Side-chain replacements in a minibinder against a bacterial Ner domain

The binder covers a surface formed by two helical stretches of the target and the short loops that follow them. The target is a bacterial Ner winged helix-turn-helix DNA-binding domain-containing protein, possibly represented here by just one domain, and the minibinder has 90 residues.

Target sequence: MKVDLQNHERLKCRLRLAGSSMAGVARALGISQSSVTVVSQGYRRSHRVQSEIAGQLGTTPQELFPDRYDVEEEPANQHD

Starting binder sequence: SRLRRAASRVAANPEVKRLLISYRSVLSAPAGGEPTEEQRREAKRLRSKIQSAAKRLVREDPRLAALERFMRRQSLSAVIGLLAQALAAQ

Predicted complex (target, then binder):
Amino acid sequence: MKVDLQNHERLKCRLRLAGSSMAGVARALGISQSSVTVVSQGYRRSHRVQSEIAGQLGTTPQELFPDRYDVEEEPANQHD
Amino acid sequence: SRLRRAASRVAANPEVKRLLISYRSVLSAPAGGEPTEEQRREAKRLRSKIQSAAKRLVREDPRLAALERFMRRQSLSAVIGLLAQALAAQ
Repeated sequence: MKVDLQNHERLKCRLRLAGSSMAGVARALGISQSSVTVVSQGYRRSHRVQSEIAGQLGTTPQELFPDRYDVEEEPANQHD
Repeated sequence: SRLRRAASRVAANPEVKRLLISYRSVLSAPAGGEPTEEQRREAKRLRSKIQSAAKRLVREDPRLAALERFMRRQSLSAVIGLLAQALAAQ
């Protein structure tokens, strides 16, 4: 796991510009804001959360978080 | 799906495509901190223009009915996000 707090601050700014927020992402997914924040900061990985952030920013999760998608093959127990 | 196909048709429209590209550029500009008032105005202007163009297209084409329903039920940000993802897939 790689934490990147500067990138997290940039994402917050970009979401505000898009008329949303980390809270707005959380509301769209029906989960807590803290759950979105830890994924944005890099403490956790979640394709579902990363996809929602990227969608609201008009891009793909692979472009937004390239270091989280370098593996060609999914681990057998990854369901998210 | 009918929604994804409708989004692809609208995102491929030259006016909408140009607006989506400009919008992505505006959203990529901030380096951190608060957006400037000029950035906020430009993003809002582009969202309004995208919404207007998309509304015109869905009114004119029955094949886009799934997108019209999505636009009535979802936030403008969600609608633009769907269109931007459809553009990226092209």

Every structure, and every gain, loss or lack of change, is computed rather than measured. Each mutant is made from the running best, initially the starting design, and compared with it. All replacements are in the binder.

1. Problem: What does Y23L, in helix 2, do to binding? Solution: Predicted affinity decreases sharply. Binder Y23 only grazes target A18, yet with leucine there the complex cannot be modelled reliably. Leucine lacks both the reach and the hydroxyl of tyrosine, and either may matter more than that light contact suggests.

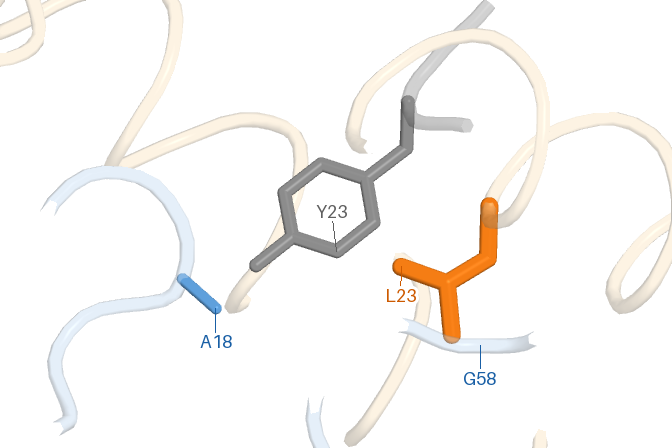
Y23L near target A18 and G58, with the old side chain in gray, the new one in orange and the target's residues in blue. Here and below, any dashes link polar atoms that lie close in one sampled model; the text follows the consensus of the predictions, so the two can differ.

2. Problem: How does L27Y, one turn along the same helix, fare? Solution: Predicted binding is much weaker. Binder L27 nestles against target L17, A18 and L57, while its backbone hydrogen-bonds to target R14. The mutant has no dependable binding arrangement, suggesting that a large ring with a polar tip fits this nonpolar patch poorly.

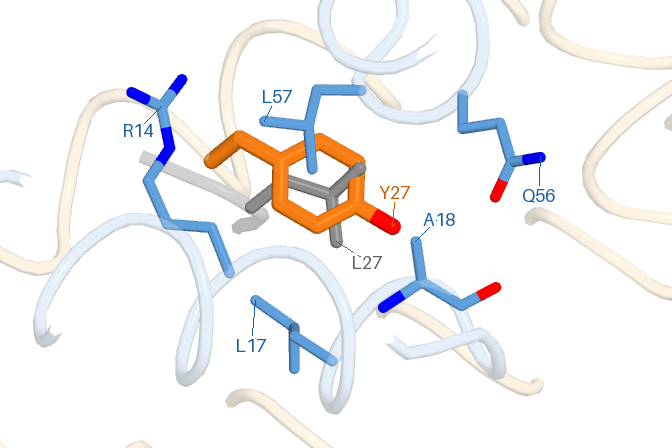
L27Y with target R14, L17, A18, Q56 and L57.

3. Problem: What happens with L27F? Solution: It is predicted to be severely damaging. The leucine's packing against target L17, A18 and L57 gives way to an uncertain placement of the binder. Phenylalanine has no hydroxyl, so ring size or shape is the likelier difficulty for both aromatic mutants. Binder L27 stays.

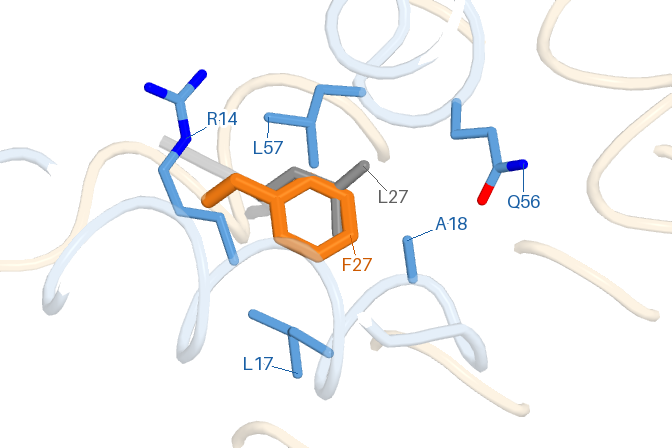
L27F laid onto the earlier design's pose, with target R14, L17, A18, Q56 and L57.

4. Problem: Does R47K, in helix 3, alter binding? Solution: The replacement is predicted to be tolerated, with no gain, and is not kept. Binder R47 hydrogen-bonds to the backbone of target L17 and rests against target A18, whereas lysine bonds to the backbone of that alanine. Either long, positive side chain seems able to reach the backbone at the end of this target helix.

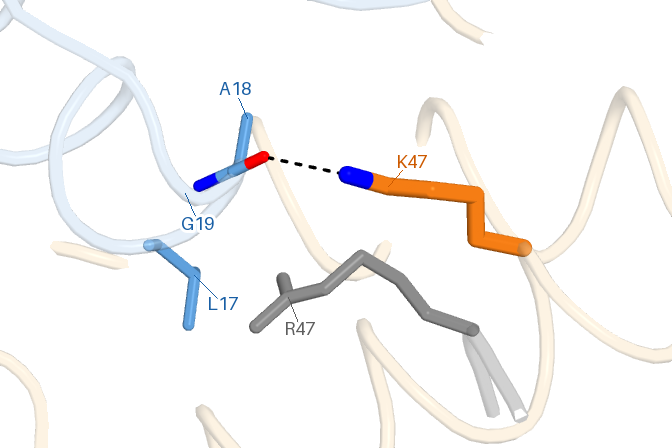
R47K beside target L17, A18 and G19.

5. Problem: What is the effect of V26W, in helix 2? Solution: It is predicted to impair binding greatly. Binder V26 makes only glancing contact with target L17, and the mutant yields no trustworthy model of the complex. A light contact need not mean spare room, and tryptophan may be too bulky here.

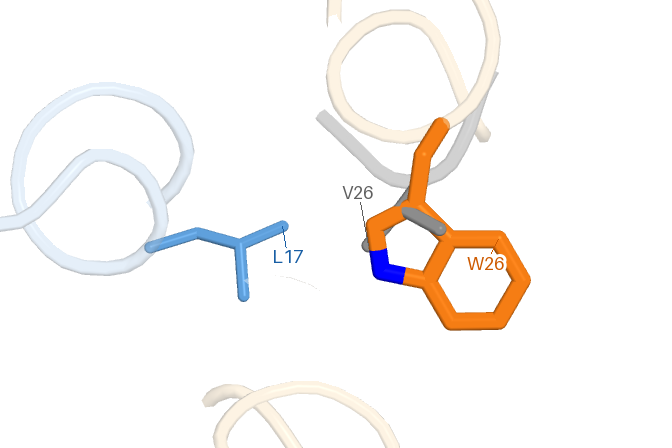
V26W beside target L17.

6. Problem: How does Y23R compare with the running best? Solution: Predicted affinity is about the same, and tyrosine stays. In place of the faint contact with target A18, arginine hydrogen-bonds to the backbone of target Q56. Meanwhile binder R47 loses its bond to the backbone of target L17, so gain and loss may cancel.

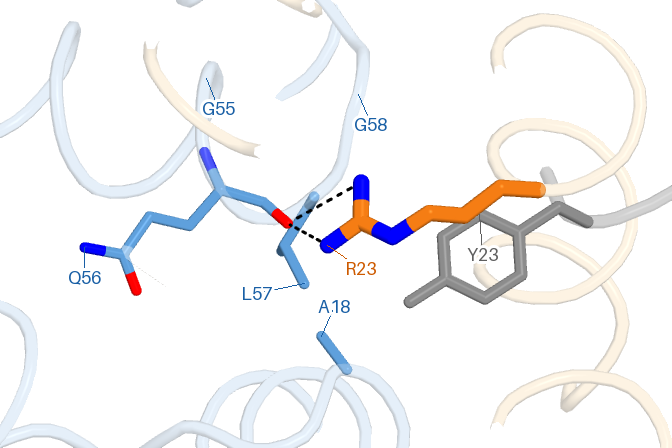
Y23R with target A18, G55, Q56, L57 and G58.

7. Problem: What follows from E34M, in the loop between helices 2 and 3? Solution: Predicted binding is essentially unchanged, so the running best stands. Binder E34 forms a salt bridge with target R16, and methionine lies against the same arginine instead. Packing may make up for the charge pair, or neither may contribute much.

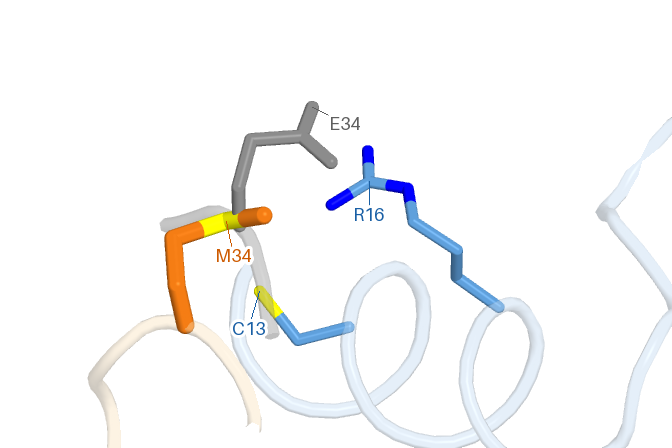
E34M near target C13 and R16.

8. Problem: How does the design respond to R47I? Solution: Predicted affinity decreases. Arginine reaches the backbone of target L17 and touches target A18, but the isoleucine mutant cannot be placed with confidence. Unlike arginine and lysine, this short, branched side chain offers neither a charge nor a hydrogen-bond donor, which plausibly explains the difference.

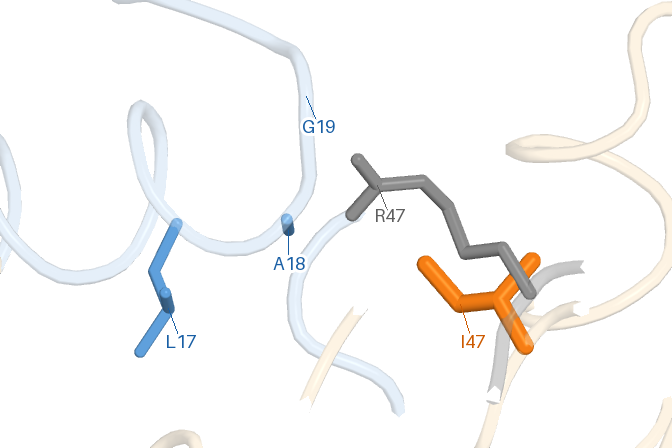
R47I with target L17, A18 and G19.

9. Problem: Does R24N, in helix 2, make a difference? Solution: It is predicted to be neutral and is not carried forward. Binder R24 just brushes target G58, while asparagine makes no lasting contact. Binder Q39 also stops packing against target L17. Neither contact appears essential in this design.

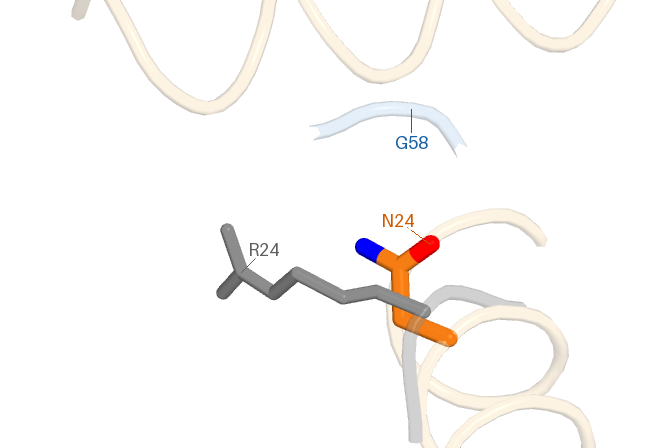
R24N near target G58.

10. Problem: What does Y23H do? Solution: Predicted binding is weaker. Tyrosine lightly touches target A18, and histidine leaves no reliable complex for comparison. Of the replacements here, only arginine matches tyrosine, which suggests a need for a long side chain with a hydrogen-bonding tip. Histidine, though polar and aromatic, may be too short.

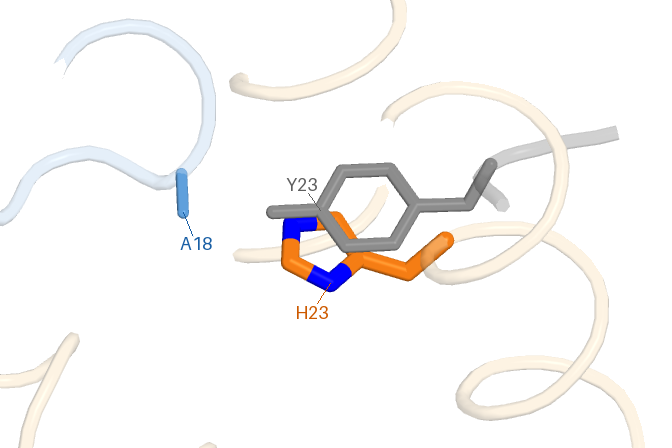
Y23H beside target A18.

11. Problem: How does S28R, in helix 2, fare? Solution: Predicted affinity increases, and this mutant becomes the running best. Binder S28 hardly reaches target R14, whereas arginine forms a salt bridge with target E63. Its length and positive charge probably bring that acidic residue into the interface, outweighing the lost packing of binder Q39 against target L17.

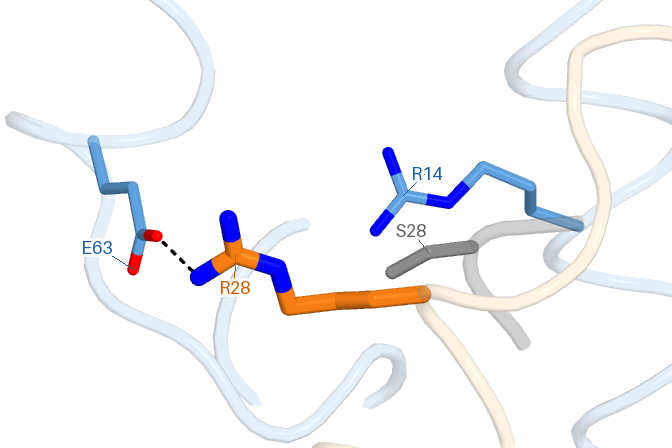
S28R with target R14 and E63.

12. Problem: With S28R in place, what is the effect of R24Y? Solution: Predicted binding is far weaker, and the replacement is dropped. In the running best, binder R24 now lies against target G58 and T59, but with tyrosine no convincing complex emerges. Since the smaller asparagine is tolerated, albeit in the starting design, the rigid ring may be more troublesome than the loss of charge.

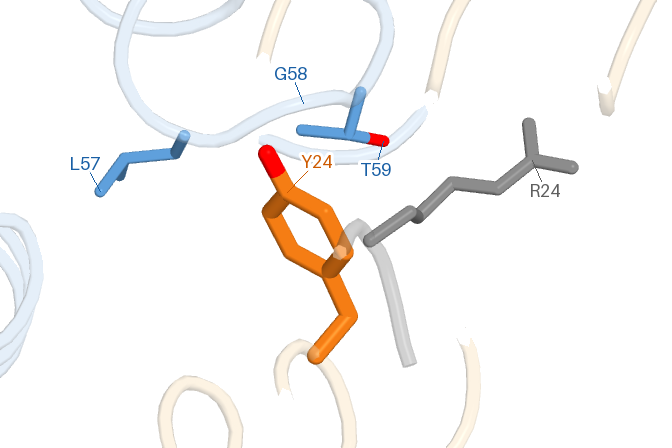
R24Y near target L57, G58 and T59.

13. Problem: What comes of S8A, in helix 1? Solution: Predicted affinity holds steady, and serine is retained. Neither side chain makes a persistent contact with the target. Alanine generally suits helices better than serine, but no benefit shows here.

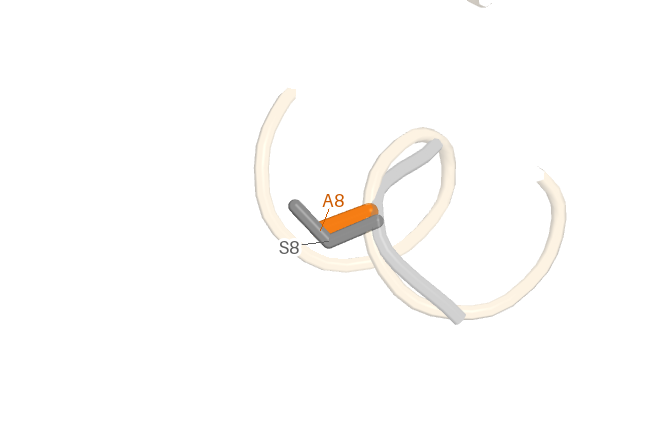
S8A, with no target residue close enough to be drawn.

14. Problem: What comes of S77A, in helix 5? Solution: It is predicted to improve binding greatly and joins S28R in the running best. Binder S77 hydrogen-bonds to the backbone of target A18 and G19. Alanine only skims target A18, G19, S20 and Q56, while binder A84 gains packing against target G55. A hydroxyl must shed water to enter an interface, and the serine's bonds may not repay that cost. A methyl group may also let the helix settle more comfortably.

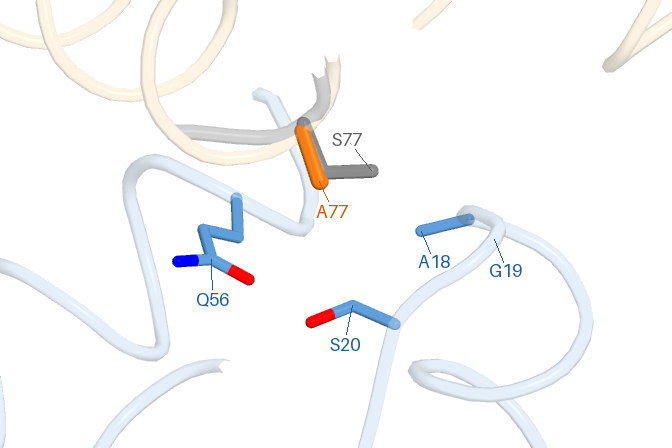
S77A with target A18, G19, S20 and Q56.

15. Problem: How does A77V compare with the running best? Solution: Predicted affinity decreases steeply, so alanine stays. Valine replaces the alanine's light contacts with firmer packing against target G19 and Q56, and binder P30 gains contact with target C13 and R14. However, binder A84 loses its packing against target G55, and binder R28 comes near the like charge of target R14. The branched side chain probably shifts the binder into a less favorable position despite the added packing.

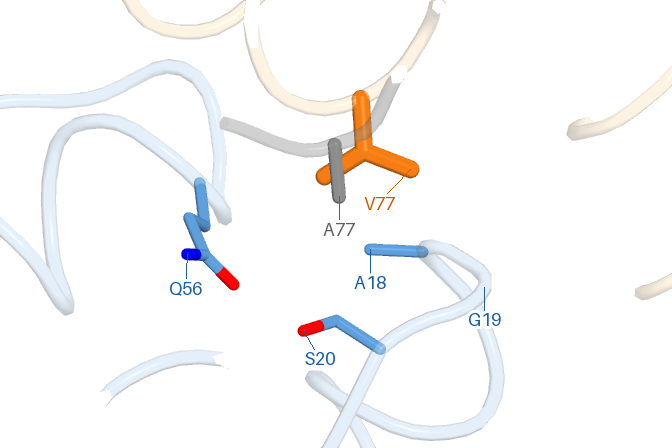
A77V with target A18, G19, S20 and Q56.

16. Problem: What does A84F, further along helix 5, do to binding? Solution: It is predicted to be advantageous and is carried forward. Alanine sits against target G55 and G58, and phenylalanine against G58 alone. Glycine leaves its backbone exposed, which may suit a flat ring. Binder Q74 and Q85 gain hydrogen bonds to the backbone of target A28 and S51, respectively, while the bonds from binder L27 to target R14 and from binder R47 to target A18 are lost. The benefit may therefore reflect a wider adjustment as well as the ring itself.

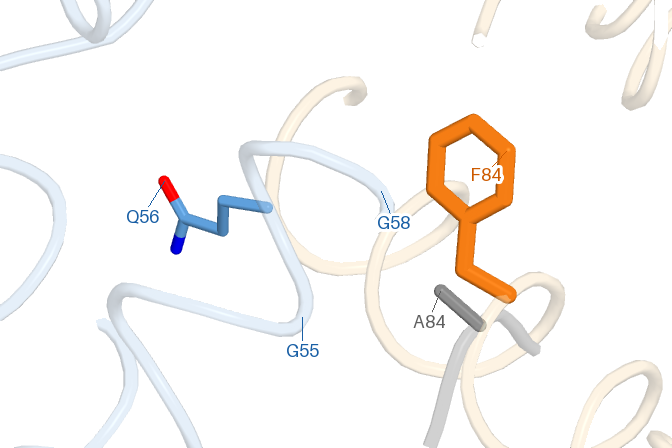
A84F near target G55, Q56 and G58.

The overall best design is S28R+S77A+A84F. Its predicted binding is much stronger than that of the starting design, and its interface is modelled with confidence.

Final binder sequence: SRLRRAASRVAANPEVKRLLISYRSVLRAPAGGEPTEEQRREAKRLRSKIQSAAKRLVREDPRLAALERFMRRQSLAAVIGLLFQALAAQ

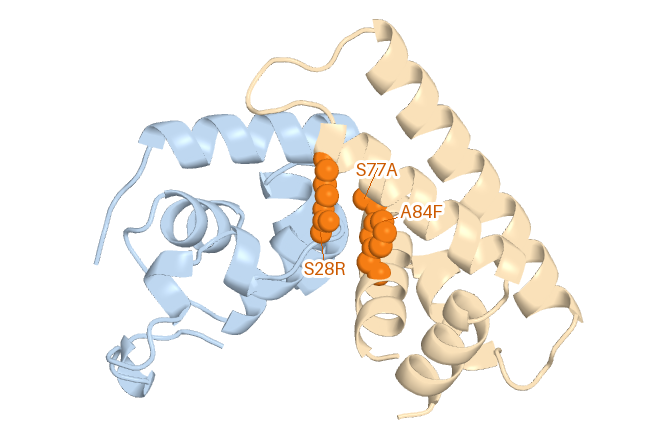
The whole final complex, with the target in pale blue, the binder in pale orange and the side chains that differ from the start as orange spheres.

The predictions favor a binder that surrounds target L17 and A18 with closely fitting nonpolar groups. Binder L27 contacts both, along with target L57, and binder P30, P35 and A43 also gather around target L17. Beside this patch, long hydrogen-bond donors that can reach the target backbone are preferred: tyrosine or arginine at binder position 23, and arginine or lysine at 47. The predicted gains come from arginine at binder position 28 to pair with target E63, alanine at 77 where space appears tight, and phenylalanine at 84 against target G58.

Binder positions 8 and 34 accept the one replacement tried at each. Elsewhere in the binder, the predictions argue against aromatic rings at 27, tryptophan at 26, tyrosine at 24, leucine or histidine at 23, isoleucine at 47, and serine or valine at 77.